# Designing a minibinder against a cyanobacterial DUF3134 protein

The target is a DUF3134 domain-containing protein from Cyanobacteriota, and the sequence used may be a single domain of it. Its site is a mostly helical surface of aromatic and aliphatic side chains bordered by charged ones.

Target sequence: MTNPNFLTVKHPYHGRLDPNHPEALLFDANLQEFAQKVGYISCLETSGKLPPDIAFQEVEELWEKLKDASQSLGLESPDDHH

Starting design, a 71-residue minibinder: SLSEREMRRIFSLISEILRRIREGTISERELRELIREILRIAEGSSSRRAREIRAVLKMIYRIYLRRVEAQ

Predicted complex (target, then binder):
Amino acid sequence: MTNPNFLTVKHPYHGRLDPNHPEALLFDANLQEFAQKVGYISCLETSGKLPPDIAFQEVEELWEKLKDASQSLGLESPDDHH
Amino acid sequence: SLSEREMRRIFSLISEILRRIREGTISERELRELIREILRIAEGSSSRRAREIRAVLKMIYRIYLRRVEAQ
Repeated sequence: MTNPNFLTVKHPYHGRLDPNHPEALLFDANLQEFAQKVGYISCLETSGKLPPDIAFQEVEELWEKLKDASQSLGLESPDDHH
Repeated sequence: SLSEREMRRIFSLISEILRRIREGTISERELRELIREILRIAEGSSSRRAREIRAVLKMIYRIYLRRVEAQ
């Protein structure tokens, strides 16, 4: 299903997500973008420009945004409204 | 390539790792065990996806260790 090589560039986040196949495509595209952003945060932390606790907080915040964008996580129902 | 169920499992495990690091309820040994589990699942994916999952986990692990050292 997913074709990870349709963008061979270093910045693959280029188009809109396909609404018909959101979970798999969203996860794959967002994982690639997430890895790039975490790499940047890790670089700042390693160079001493970002404390480890703050670096982790930023990684966690990025992950939470990815979770919120994914339909499979269902954050619209924090209490299981039915 | 990975099935949707396997991708959801990887997603769930990464979420668990991040939550438990935030809460302080995970040891280095436990973190390594969860990382190993994720990588075992990822072996069934394309080499590109497996490489990216490995990079993410490596970076999370490094940040965790630096957090612990900074105490």

Binder helix 1 lies across target Phe27, Phe56 and Trp63, while helix 3 runs from target Asp28 past Val38 to Pro52. Every structure here, and every gain, loss or tie, is a computational estimate, with nothing measured. Edits are always in the binder, and each round is compared with the baseline, the best design up to that point.

## The end of helix 3 and the face of helix 1

Round 1 edits Arg66 to Lys and Ala70 to Leu, and relative to the baseline the variant is predicted to bind worse. Near the end of helix 3, Arg66 forms a salt bridge with target Glu45 and rests on target Pro52, which Ala70 only grazes. Lysine keeps the charge and leucine adds bulk, but the variant cannot be placed reliably, so the cause is unclear.

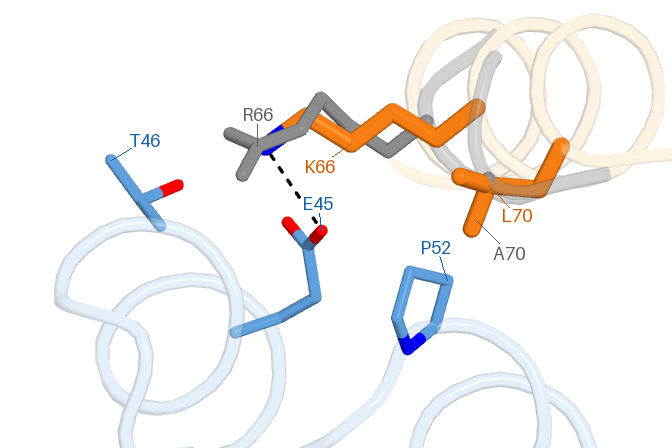
Arg66 to Lys and Ala70 to Leu near target Glu45 and Pro52, with old side chains gray, new ones orange and target residues blue. Only one of the repeated predictions is pictured each time, with dashes for its possible hydrogen bonds; a bond that most other predictions lack is treated as absent in the text.

In round 2, Arg8 to His with Leu18 to Ile yields a binder predicted to grip the target less firmly. Arg8 has no consistent partner in the baseline, whereas Leu18 lies against target Phe56 and Trp63. Isoleucine branches closer to the backbone and may fit those rings less well, though the new binding geometry is uncertain.

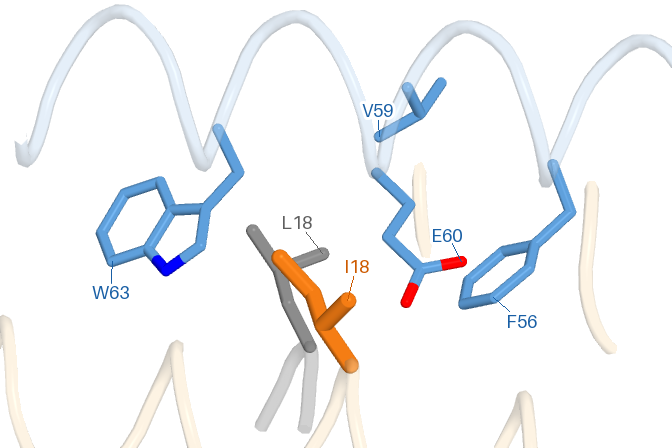
Leu18 to Ile beside target Phe56 and Trp63.

With round 3's Phe11 to Arg and Ile21 to Glu, the binder is expected to bind far more loosely. Phe11 sits among target Phe27, Trp63 and Lys67, and Ile21 covers target Phe56. No dependable complex emerges. Both edits put a charge against aromatic surface, where shedding water is likely to be costly.

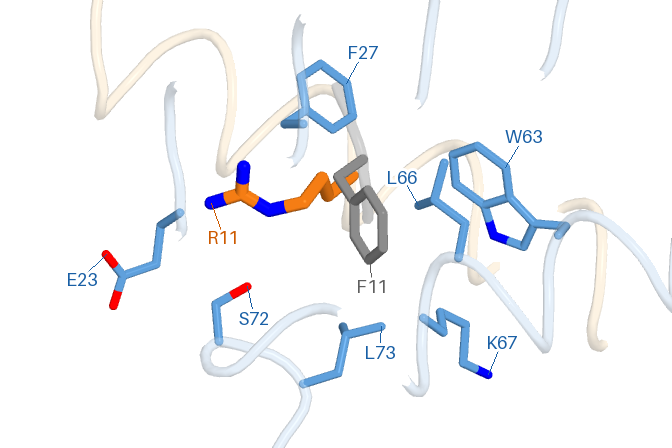
Phe11 to Arg near target Phe27, Trp63 and Lys67, with the variant overlaid on the earlier design's pose.

If round 4's Arg48 to Val and Arg66 to Gln were made, binding would be expected to be severely compromised. Arg48 only brushes target Gln32, and glutamine at 66 cannot form the salt bridge to target Glu45. The variant's position is unresolved, however, and the old contacts alone do not explain so large a drop.

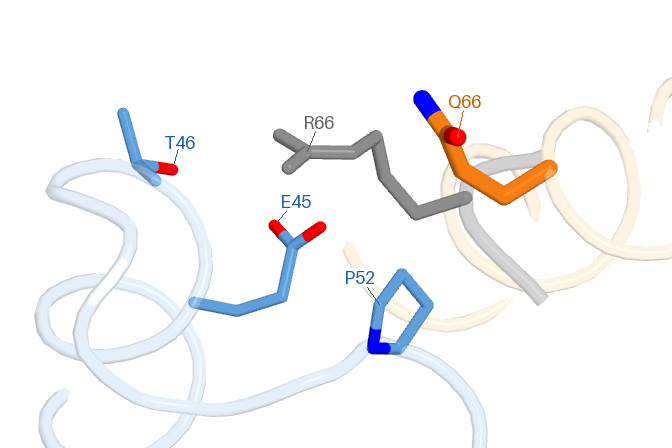
Arg66 to Gln near target Glu45 and Pro52.

## Around target Phe27 and Trp63

Round 5 pairs Phe11 to Ile with Ile63 to Val, which greatly reduces predicted affinity. Binder Ile63, on helix 3, fits against target Ser42, Ala55 and Phe56, and Phe11 reaches target Phe27 and Trp63. Both replacements are hydrophobic but smaller, so they may leave gaps, although there is no trustworthy model to check this against.

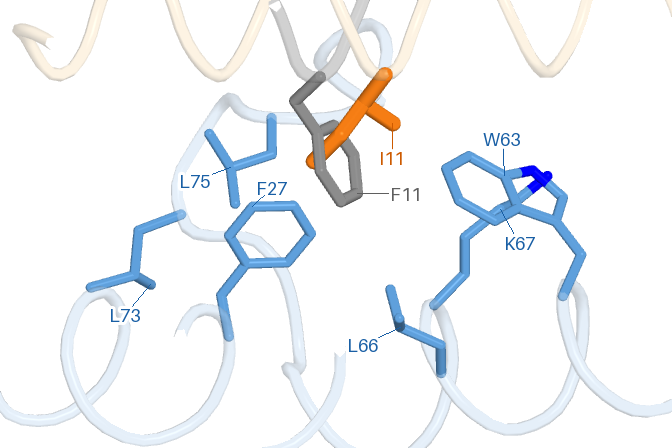
Phe11 to Ile among target Phe27, Trp63 and Lys67.

In round 6, Phe11 to Met with Ile14 to Met makes for a much better predicted binder. Met11 keeps the phenylalanine's contacts with target Phe27, Trp63 and Lys67 and also reaches target Ser70. Met14 stays against target Trp63, and binder Ile60 now meets target Val59. Long, flexible methionines plausibly mould around the rings and let the helices settle, though the two edits share the credit. Both enter the baseline.

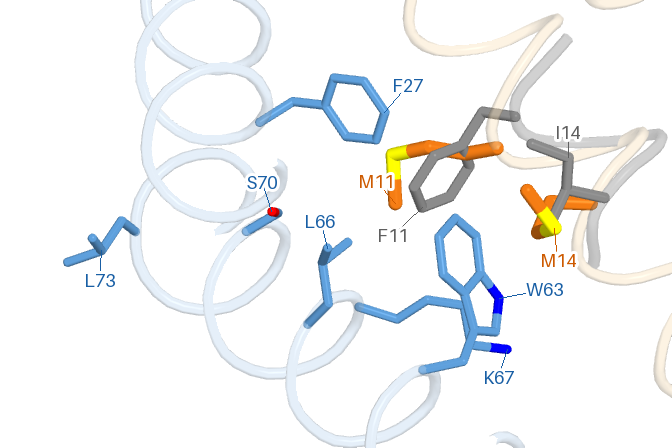
Phe11 to Met and Ile14 to Met around target Phe27, Trp63 and Ser70.

## Helix 3, from target Leu31 to Phe56

Round 7 edits Leu2 to Ile and Arg62 to Met, and the result is predicted to bind far worse than the new baseline. Leu2 has no lasting contact with the target. Arg62 hydrogen-bonds to target Ser42 and Thr46 and pairs with target Glu45, roles that methionine cannot fill. That loss is a plausible cause, but the variant's placement is too uncertain to confirm it.

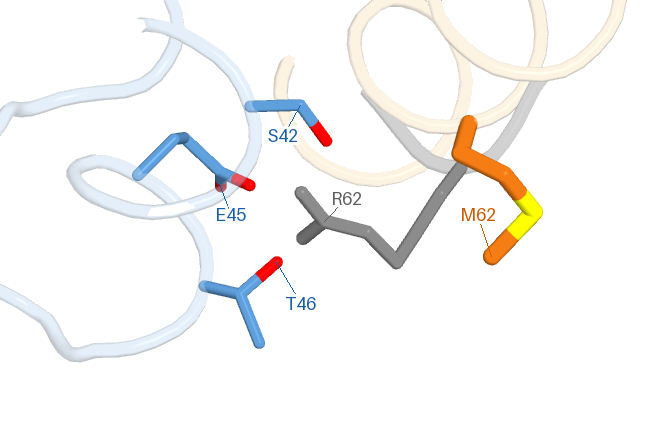
Arg62 to Met beside target Ser42, Glu45 and Thr46.

In round 8, Glu4 to Ala with Glu52 to Gln yields a binder expected to hold the target much less firmly. Ala4 skims target Glu23, where Glu4 had no regular partner. Binder residue 52 loses its charge and moves from target Gln32 to target Leu31. These small shifts do not account for the size of the loss.

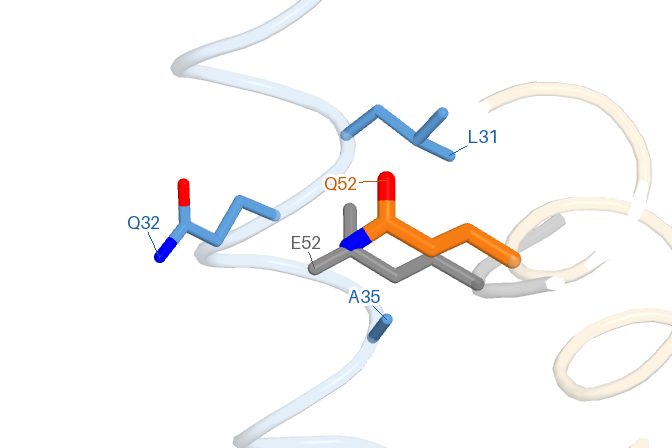
Glu52 to Gln near target Leu31 and Gln32.

With Glu52 to Asn and Arg66 to Ala in round 9, the binder is predicted to bind more tightly. Asn52 touches target Leu31, Gln32 and Ala35, where glutamate met only Gln32, so the shorter amide seems to nestle closer. Ala66 stays on target Pro52 but gives up the salt bridge to target Glu45, which is evidently dispensable here.

Elsewhere, binder Glu4 picks up target Leu17, binder Ile53 leaves target Leu31, and binder Arg62 loses a hydrogen bond to target Ser42. Both edits are carried forward, their separate contributions unknown.

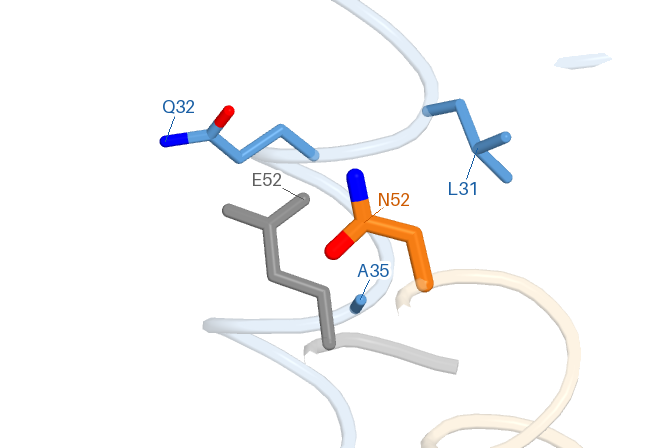
Glu52 to Asn beside target Leu31, Gln32 and Ala35.

If round 10's Arg22 to Met and Ile63 to Leu were made, predicted binding would suffer badly. Arg22, on helix 1, lies along target Phe56 and forms a salt bridge with target Glu60, while binder Ile63 contacts target Ala55 and Phe56. The variant finds no reliable fit. Either the lost charge pair or the altered branching next to Phe56 could be responsible.

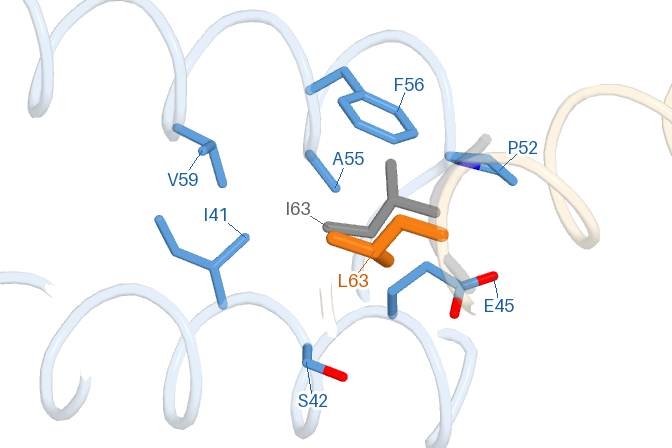
Ile63 to Leu near target Ala55 and Phe56.

## Around target Lys67 and Ser42

Round 11 combines Met11 to Tyr with Ser15 to Thr, which sharply reduces predicted affinity. Met11 occupies the space between target Phe27, Trp63 and Lys67, and Ser15 hydrogen-bonds to that tryptophan. Tyrosine brings back a rigid ring and adds a hydroxyl, while threonine adds a branch near the backbone. Either might fit poorly, but the modelled complex is too doubtful to say.

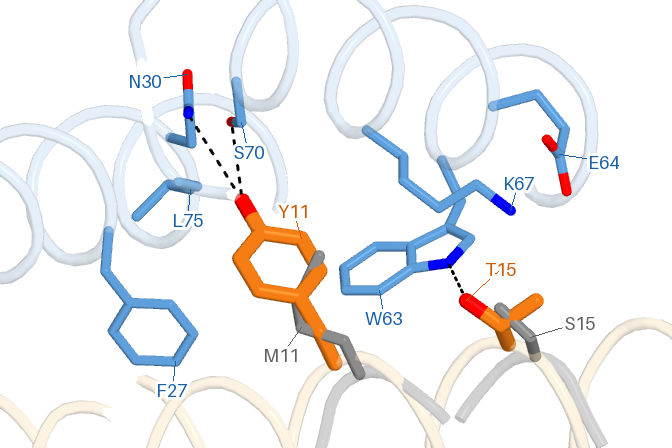
Met11 to Tyr and Ser15 to Thr near target Phe27, Trp63 and Lys67.

In round 12, Arg8 to Val with Ser15 to Tyr makes for a far worse predicted binder. In this baseline Arg8 leans on the target loop at Leu75 and Glu76, which valine may be too short to reach. A large ring at 15 may be unable to reproduce serine's hydrogen bond to target Trp63. Both ideas are tentative, as the variant has no well-defined placement.

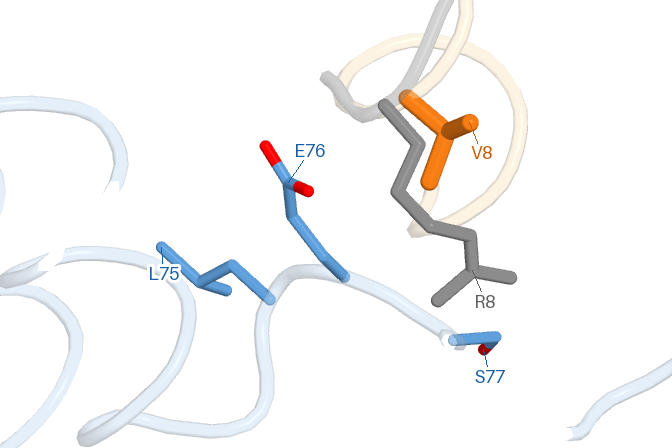
Arg8 to Val near target Leu75 and Glu76, with the variant superimposed on the earlier design's pose.

Round 13 edits Ser15 to Glu and Met59 to His, and relative to the baseline the variant is predicted to bind better. Glu15 keeps the hydrogen bond to target Trp63 and gains a salt bridge with target Lys67, despite coming near the negative charge of target Glu64. His59 covers target Val38, Gly39 and Ser42 as methionine did, and adds a hydrogen bond to that serine. Each edit adds a polar partner while keeping the old contacts, which may explain the gain. Both join the baseline.

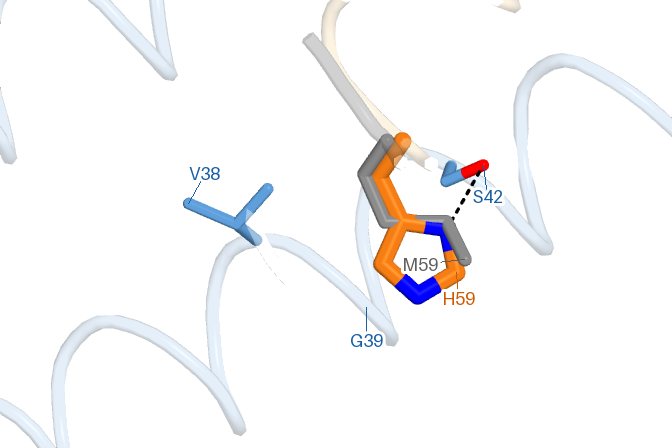
Met59 to His against target Val38, Gly39 and Ser42.

## The middle and end of helix 3

In round 14, Arg48 to Tyr with Val56 to His yields a binder predicted to grip much less firmly. Tyr48 hydrogen-bonds to target Gln32, which arginine hardly reached. His56 keeps valine's contacts with target Phe34 and Ala35 and adds target Val38. Binder Met11 gains target Leu66 and Glu76, while binder Asn52 loses target Ala35. A larger, polar ring on this hydrophobic patch may cost more than the added contacts return.

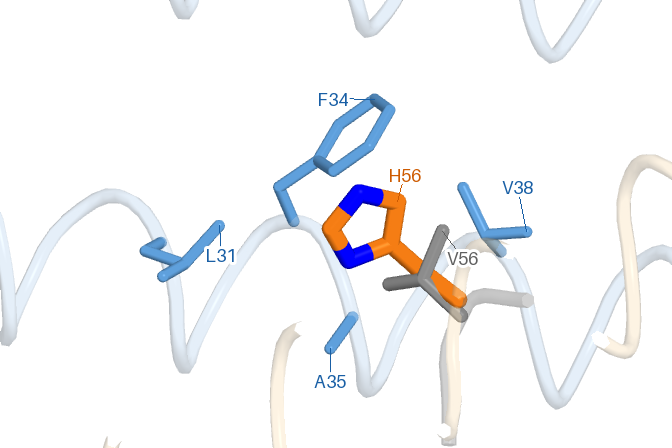
Val56 to His beside target Phe34, Ala35 and Val38.

With round 15's Arg8 to Ile and Arg67 to Tyr, the binder is expected to bind about as before. Ile8 loses arginine's hydrogen bond to the backbone of target Leu75. Tyr67 still lies against target Asp53 and Phe56, but gives up the salt bridge to Asp53 and the contact with target Pro52, which binder Ala70 now meets. The new packing may offset the lost polar bonds, or those exposed bonds may be worth little. The baseline stays as it is.

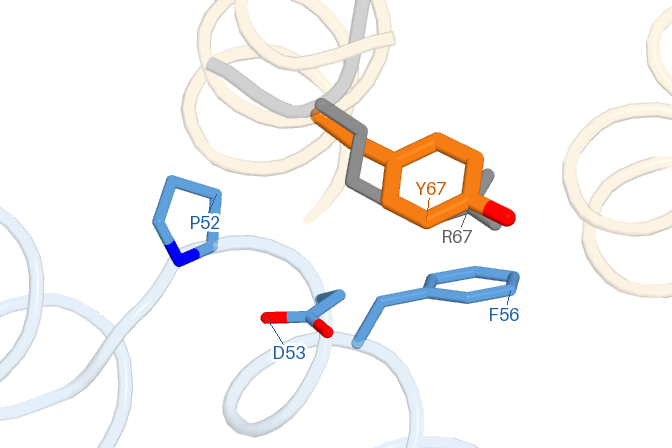
Arg67 to Tyr near target Pro52, Asp53 and Phe56.

If round 16's Arg8 to Lys and Ile63 to Lys were made, binding would be expected to weaken greatly. Lys8 also loses the hydrogen bond to target Leu75. Lys63 keeps target Phe56 but leaves target Ala55, and binder Ala66 and Arg67 both come away from target Pro52, although binder Met7 gains target Ala24. Since round 15 tolerates losing Arg8, the likelier cause is the charge placed in the hydrophobic spot at 63.

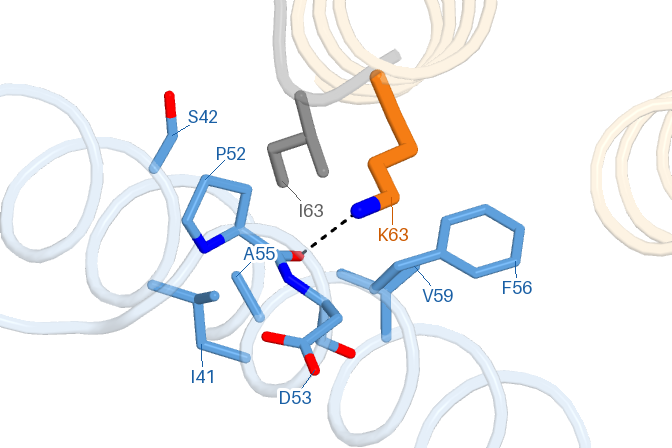
Ile63 to Lys near target Pro52, Ala55 and Phe56.

## What the target wants

The best design overall comes from round 13 and carries Met11, Met14, Glu15, Asn52, His59 and Ala66. Its interface is modelled with confidence, and it is predicted to bind far better than the start.

Final design: SLSEREMRRIMSLMEEILRRIREGTISERELRELIREILRIAEGSSSRRARNIRAVLKHIYRIYLARVEAQ

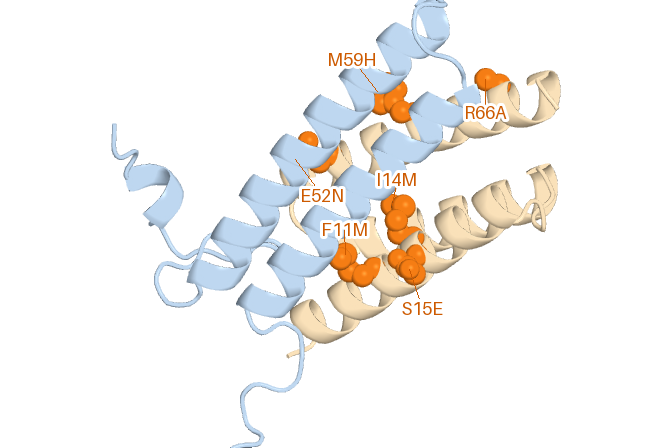
The whole final complex, with the target pale blue, the binder pale orange and side chains that differ from the start as orange spheres.

The predictions favor a hydrophobic core over target Phe27, Phe56 and Trp63. On helix 1 this means flexible methionines at 11 and 14, backed by Met7, Leu18 and Ile21. On helix 3 it means compact Val56 against target Phe34 and Ala35, and Ile63 against target Ala55 and Phe56.

Around that core, they favor polar side chains with a partner in reach: binder Glu15 for target Trp63 and Lys67, Arg22 for target Glu60, and His59 for target Ser42. A short amide suits binder position 52 and alanine is enough at 66, while the arginines at 8 and 67 appear replaceable.

They argue against charges at binder positions 11, 21 and 63, a bulky polar ring at 56, and methionine in place of Arg62. Even conservative swaps at 18 and 63 appear only in variants with weaker predicted binding. Because every round changes two residues, these preferences for individual positions remain inferences.